# Fitting a nanobody to a helical face of a LAGLIDADG protein

How do you cover a surface where methionine and aromatic rings lie beside charged side chains? Burying hydrocarbon is generally favorable, but a polar group that loses its water needs another partner. This mostly helical site, on a bacterial homing endonuclease LAGLIDADG domain-containing protein, poses that problem to a nanobody.

The target: MTLGSFVRKRKYLFWSTKNYDGLSKEAVVEGILNYGDMNDVRELISLLGIQVVAKIFHEQTNRPRINYRPEVKNYFQLYFQKYA

The starting nanobody: QVQLQESGGGLVQAGGSLRLSCAASGRTISTFTMGWYRQAPGKEREFVATITPFGLKDYADSVKGRFTISRDNAKNTVYLQMNSLKPEDTAVYYCAATDEIGDLFLLRGASGWDYWGQGTQVTVSS

Structure prediction before any mutation:
């Protein structure tokens, strides 16, 4: 499965773009961790690997402006700390 | 140290709806992962749905699209809205809870839950 095909199955989560094949890994991780269901998160981790997802997440949350809801940030910080 | 009490079960015709509640006491469950399981006579307890503290949800394939798990942390309560009920949904429904961060790939299994309710019977007539 490609990143583009993963995104096309989930268009309702990526409504702000028409170029699904052009979304970066970073944009996809942000969208799925914020708004996906548990299966979406599992499939993202299976596609990219937990180390890649965790690295992207840590970079995204180590900025002056963070695009994660506080409860989502807290949960995934703990999750990746335990399992990544 | 957490007590879970299910309610809202009963007898309903196929195609009908029920809303199950799971009220927690002893501790606030705002940081808990909550789940619903069911057990029909002669069968193993099976996964129905789970919800994490911030609302990440999972459903068994047999109920997806028909059942919705939700939580109300202010009421210390988890719900299972069951629509389009089928005779195959007949079972005792159990609420479960844990305050540990679980592996997302393993949460459908029944062995990771610290607390269980006593169950509520749902019977769907044809």
């Amino acid at each position: 499965m490609t990143l583009g095909s993963f995104v096309r199955k989930r268009k309702y989560l990526f409504w702000s773009t028409k170029n699904y094949d052009g979304l970066s890994k970073e944009a996809v991780v942000e969208g799925i961790l914020n708004y996906g269901d548990m299966n979406d998160v599992r499939e993202l981790i299976s596609l990219l690997g937990i180390q890649v997802v965790a690295k992207i997440f840590h970079e995204q949350t180590n900025r002056p402006r963070i695009n994660y809801r506080p409860e989502v940030k807290n949960y995934f910080q703990l999750y990746f700390q335990k399992y990544a | 140290q957490v007590q879970l009490q299910e309610s809202g079960g009963g007898l309903v015709q196929a195609g009908g709806s029920l809303r199950l509640s799971c009220a927690a006491s002893g501790r606030t469950i705002s940081t808990f992962t909550m789940g619903w399981y069911r057990q029909a006579p002669g069968k193993e307890r099976e996964f129905v749905a789970t919800i994490t503290p911030f609302g990440l949800k999972d459903y068994a394939d047999s109920v997806k699209g028909r059942f919705t798990i939700s939580r109300d942390n202010a009421k210390n309560t988890v719900y299972l809205q069951m629509n389009s009920l089928k005779p195959e949904d007949t079972a005792v429904y159990y609420c479960a809870a844990t305050d540990e961060i679980g592996d997302l790939f393993l949460l459908r299994g029944a062995s990771g839950w610290d607390y269980w309710g006593q169950g509520t019977q749902v019977t769907v007539s044809s």

Every structure and every verdict on binding here comes from prediction, with nothing measured. Numbering runs sequentially along each chain, without an antibody scheme. Each trial makes one or more swaps in the template, the best nanobody so far, and is compared with it.

## CDR3 and the tyrosine-rich helix

The binder's Ile101 lies against target Tyr75, Leu78 and Tyr79, its Asp103 hydrogen-bonds to Tyr79 and Tyr83, and its Leu107 touches Met38. With I101V+D103E+L107H, does the binder become less sticky?

Yes, it is predicted to be far less sticky, and we keep the starting template. The variant cannot be placed reliably on the target, so no contacts tell us which swap is responsible.

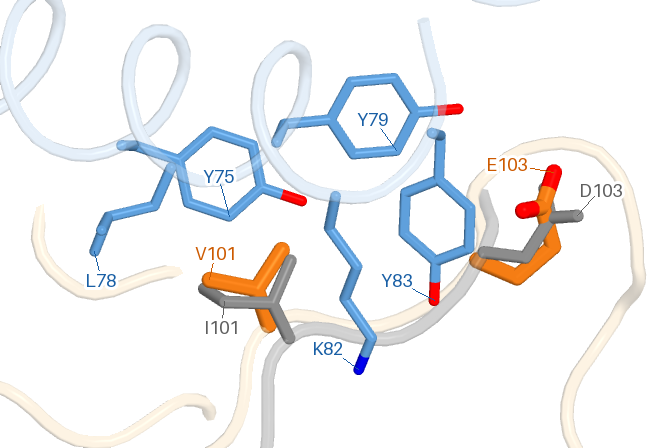
I101V and D103E near target Tyr75, Tyr79 and Tyr83, with old side chains gray, new ones orange and target residues blue. Throughout, dashed lines are the polar contacts of just the one model drawn; the discussion ignores those that don't recur across predictions.

## Around target Met38

In CDR2, Leu56 rests on target Asp37, Met38 and Val41. What would you predict for target engagement after L56M?

Stronger engagement is predicted, and L56M enters the template. Met56 keeps those neighbors and reaches target Phe76, although binder Asp103 loses its hydrogen bond to Tyr79. The longer, unbranched chain probably fills this hydrophobic space more fully.

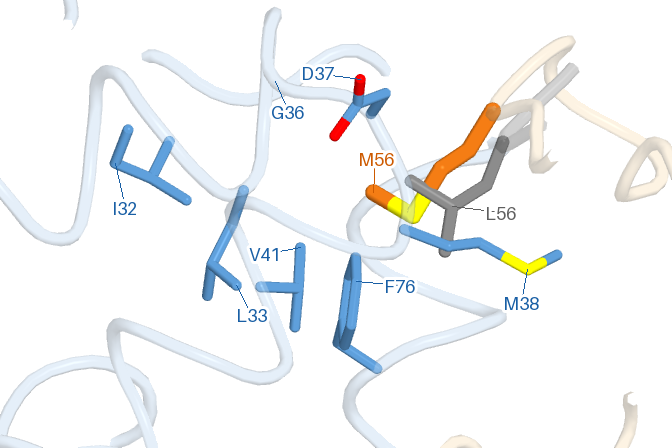
L56M among target Asp37, Met38, Val41 and Phe76.

Binder Thr52 touches target Tyr75, while Ala110 in CDR3 has no lasting contact. Is binding increased, decreased or unchanged by T52L+A110P?

Computed binding is increased, and both swaps carry forward. Leu52 spans target Met38 and Tyr75, while Pro110 makes no steady contact. Binder Lys64 gains a salt bridge to target Asp37, and binder Leu104 leaves Met38. Leucine's extra hydrocarbon is a plausible cause, but we cannot separate it from the proline's effect.

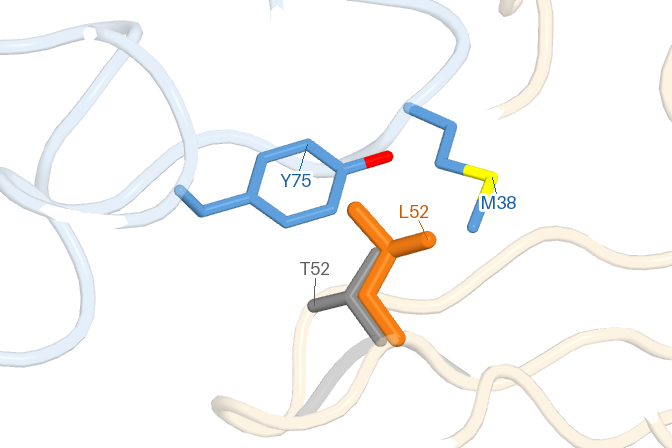
T52L beside target Met38 and Tyr75.

Binder Met56 now covers target Gly36, Asp37, Met38, Val41 and Phe76, and binder Leu104 sits against Val41 and Tyr79. What happens to binding with M56H+L104F?

It is expected to fall sharply, so the template stands. His56 hydrogen-bonds to the backbone of target Leu33 and Gly36 but gives up Met38, Val41 and Phe76. Phe104 touches more of the target, while binder Lys64 loses its salt bridge. Lost hydrophobic packing or an awkward ring could each be to blame.

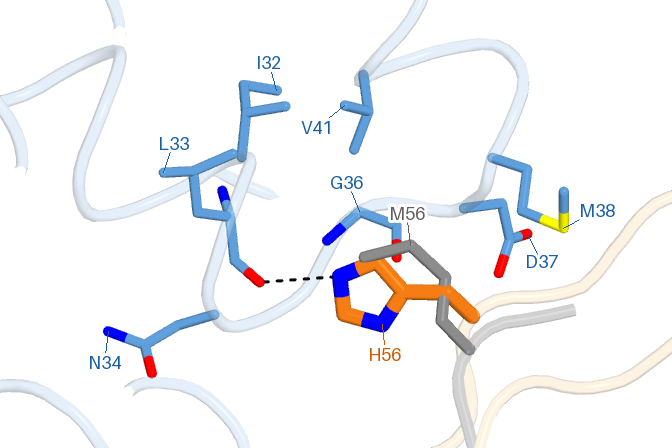
M56H near target Leu33, Gly36, Asp37 and Met38.

Binder Leu104, besides touching target Val41 and Tyr79, bonds through its backbone to Arg42 and Tyr79. Gly109 and Gly112, in the same loop, have no steady partners. Does L104M+G109R+G112S make the binder less sticky?

No, it is modelled as stickier, and all three swaps join the template. Met104 keeps the backbone bonds and adds target Met38 and Phe76, while Arg109 and Ser112 find no lasting contact. A flexible chain may suit this space, though the trial does not isolate it.

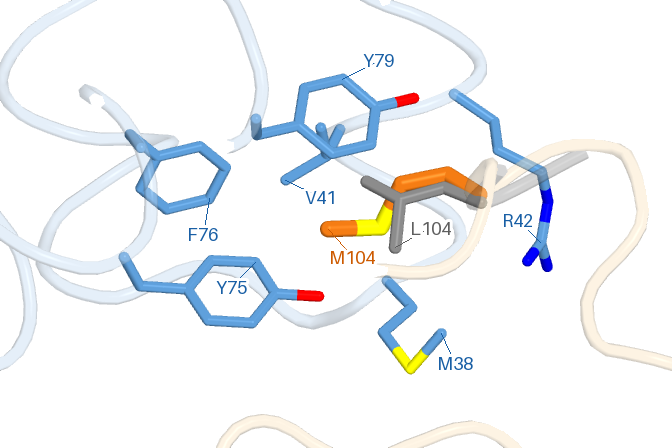
L104M among target Met38, Val41, Phe76 and Tyr79.

## The rim and the center

Binder Phe32, in CDR1, has no stable contact. In CDR3, Glu100 grazes target Lys82, and Gly102 skims Tyr75, Tyr79 and Tyr83. What consequence do you expect from F32Y+E100D+G102A?

Predicted engagement is about the same, and the template stays. Asp100 forms a salt bridge with Lys82, while the other positions gain nothing. An exposed ion pair may barely repay the cost of displacing water.

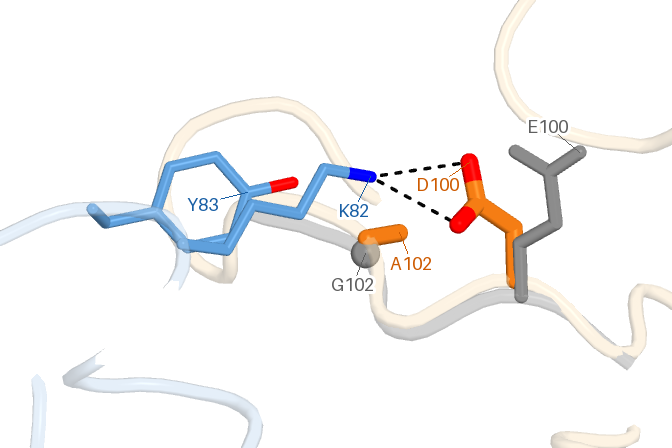
G102A and E100D near target Lys82 and Tyr83.

Thr50, in CDR2, leans on target Met38. Would you classify binding after T50I as increased, decreased or unchanged?

It is computed as essentially unchanged, so we keep threonine. Ile50 touches the same methionine, and its added hydrocarbon apparently finds little more to bury.

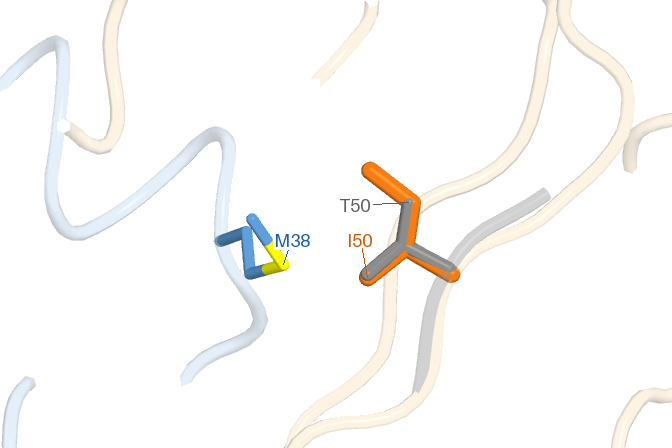
T50I beside target Met38.

Binder Met104 nestles among target Met38, Val41, Phe76 and Tyr79. What happens to binding with M104W?

It is predicted to go down, and methionine stays. Trp104 adds packing and a hydrogen bond with target Tyr75, but loses the backbone bond to Tyr79. The rigid indole may fit only by shifting the loop, so extra contacts need not mean a better fit.

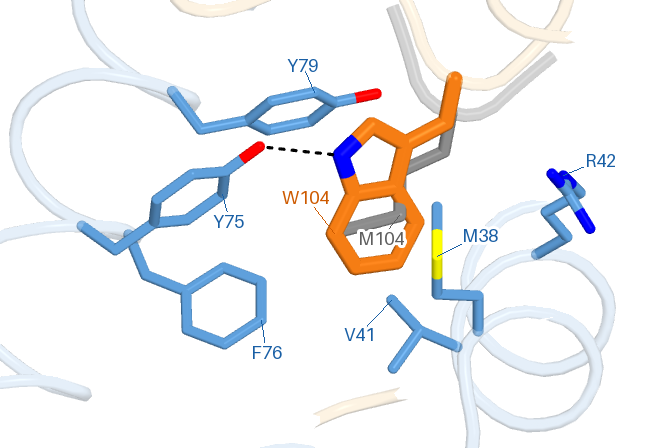
M104W among target Met38, Tyr75, Phe76 and Tyr79.

## The aromatic patch and target Arg42

Phe54, in CDR2, meets target Glu71, Val72, Tyr75 and Phe76, while binder Ile101 meets Tyr75, Leu78 and Tyr79. Is the F54P+I101L variant less sticky?

Yes, the model makes it less sticky, and neither swap is kept. Pro54 loses Phe76, Leu101 loses Tyr79, and binder Met56 and Met104 both leave target Met38. The replacements are still nonpolar, which suggests a problem of shape at one or both positions.

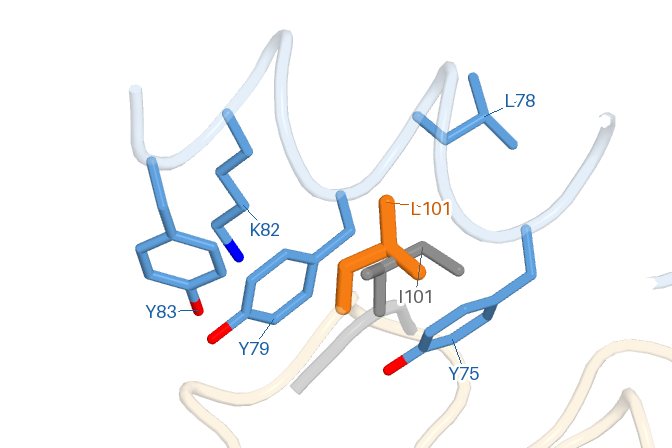
I101L near target Tyr75, Leu78 and Tyr79.

Asp58, in CDR2, touches target Met38 and forms a salt bridge with Arg42. Binder Ile101 supplements its packing with backbone hydrogen bonds to target Lys82 and Tyr83. What do you predict for D58I+I101W?

Expected engagement is much weaker, leaving the template as it is. No trustworthy arrangement of the complex emerges, so the missing charge and the added bulk remain only suspects.

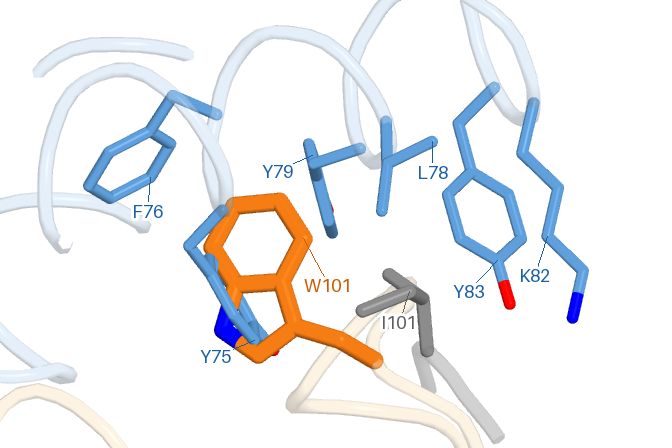
I101W, overlaid on the template's pose, near target Tyr75, Leu78 and Tyr79.

Binder Phe54 reaches target Phe76 within its patch, and binder Lys57 bonds backbone to backbone with Met38. Does F54Y+K57W leave binding increased, decreased or unchanged?

Predicted binding is decreased, and we set both swaps aside. Trp57 preserves the backbone bond and touches target Asp37, but Tyr54 loses Phe76, and binder Pro53 leaves target Tyr75. The new hydroxyl may displace the ring, although the tryptophan could also contribute.

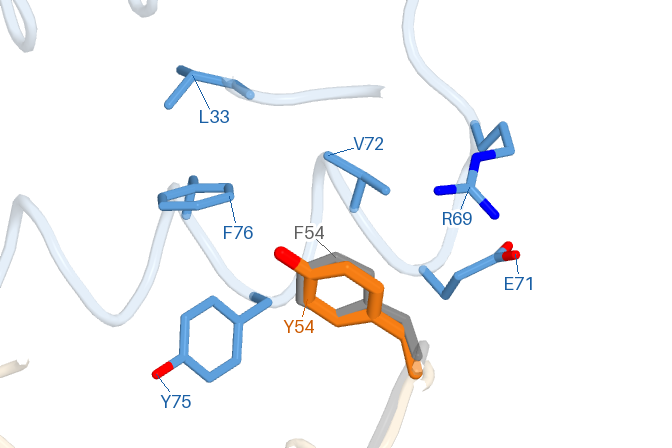
F54Y near target Glu71, Val72, Tyr75 and Phe76.

Target Arg42 pairs with binder Asp58 but also sits near the like charge of binder Arg108. Binder Gly102 only brushes the target's tyrosines. What happens with D58Y+G102Q+R108E?

Modelled binding goes down, and the template holds. Tyr58 touches target Met38, Asn39 and Arg42, trading the salt bridge for a hydrogen bond. Gln102 remains marginal, and Glu108 has no steady partner. Removing a repulsion may not make up for losing the ion pair.

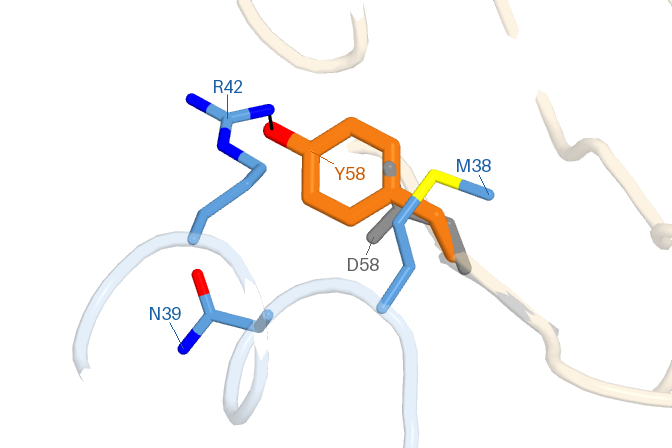
D58Y beside target Met38, Asn39 and Arg42.

## From target Met38 across to Tyr83

Binder Leu52 bridges target Met38 and Tyr75. With L52W, does the binder become less sticky?

Yes, far less by prediction, so leucine stays. Trp52 keeps both neighbors and even hydrogen-bonds to Tyr75. However, binder Thr50 and Asp58 lose Met38, and binder Pro53 loses Tyr75. The large ring probably pries CDR2 away, outweighing some new CDR3 contacts.

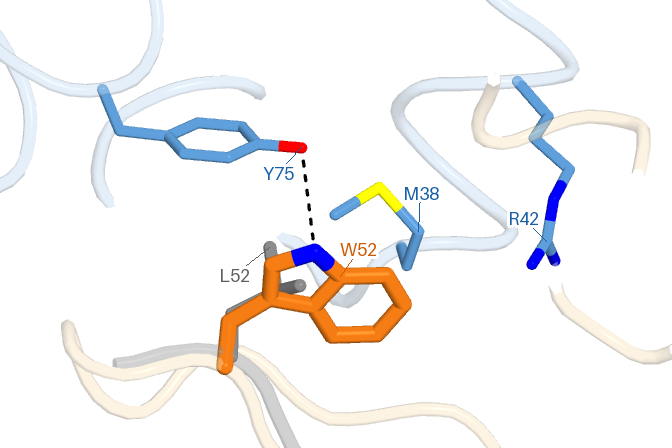
L52W near target Met38, Arg42 and Tyr75.

Binder Asp103 rests against target Tyr83 and bonds to it through the backbone. What consequence would D103G have for engagement?

Weaker engagement is predicted, and aspartate remains. Gly103 keeps the backbone bond but loses the packing. That loss, perhaps with a floppier loop, is the likely cost.

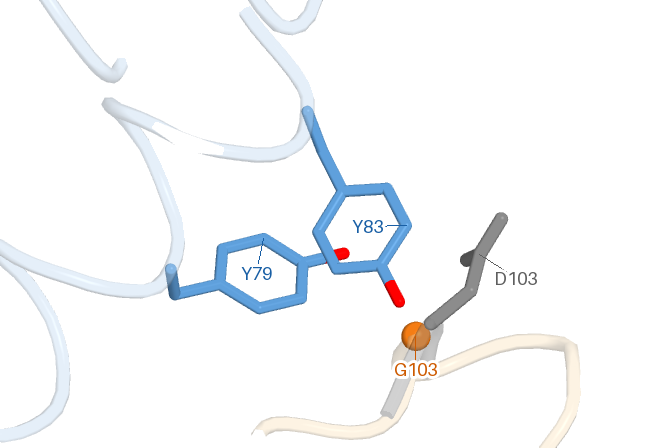
D103G beside target Tyr79 and Tyr83.

Consider binder Leu52 again, against target Met38 and Tyr75. How would you classify binding with L52A?

Computed binding is decreased, and the template is retained. Ala52 scarcely reaches Met38 and loses Tyr75. Alanine seems to underfill the space that tryptophan overfills.

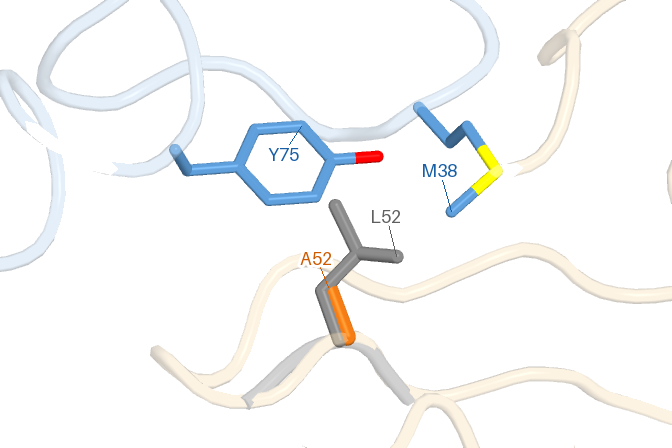
L52A beside target Met38 and Tyr75.

The binder's Asp58 pairs with target Arg42, its Asp103 contacts Tyr83, and its Leu107 touches Met38. What happens to binding with D58P+D103K+L107M?

It is predicted to drop steeply, and none of these swaps is kept. The modelled placement is too uncertain to explain why, though losing both acids or constraining the backbone with proline could matter.

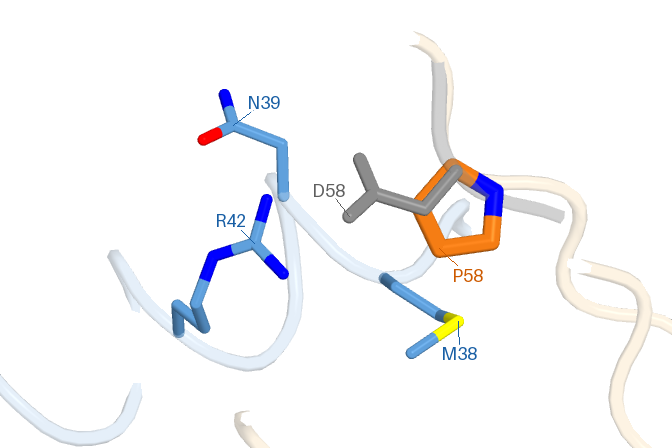
D58P, overlaid on the template's pose, near target Met38, Asn39 and Arg42.

## The whole interface

The best design carries T52L+L56M+L104M+G109R+A110P+G112S. It is predicted to bind far better than the start, with a confidently modelled interface.

Its sequence: QVQLQESGGGLVQAGGSLRLSCAASGRTISTFTMGWYRQAPGKEREFVATILPFGMKDYADSVKGRFTISRDNAKNTVYLQMNSLKPEDTAVYYCAATDEIGDMFLLRRPSSWDYWGQGTQVTVSS

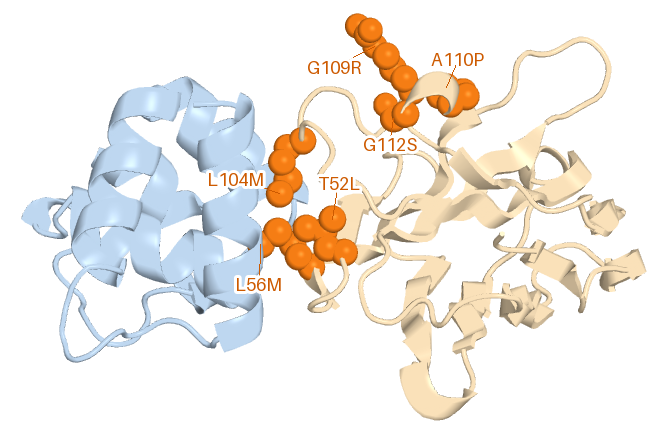
The final complex, with the target pale blue, the binder pale orange and side chains that differ from the start as orange spheres.

So what does this target want? The predictions favor well-fitted nonpolar side chains over its Met38, Val41, Tyr75, Phe76 and Tyr79. On the binder, that means medium-sized leucine at 52 and flexible methionine at 56 and 104, although only the gain at 56 comes from a lone swap. Position 50 accepts threonine or isoleucine.

They also favor keeping binder Asp103 against target Tyr83. On the less direct evidence of combined swaps, they favor phenylalanine at 54, isoleucine at 101 and aspartate at 58, facing target Arg42.

They disfavor tryptophan at binder positions 52 and 104, alanine at 52 and glycine at 103. In these models, a new hydrogen bond or salt bridge is no assurance of improvement, especially when existing packing or backbone bonds give way to make room for it.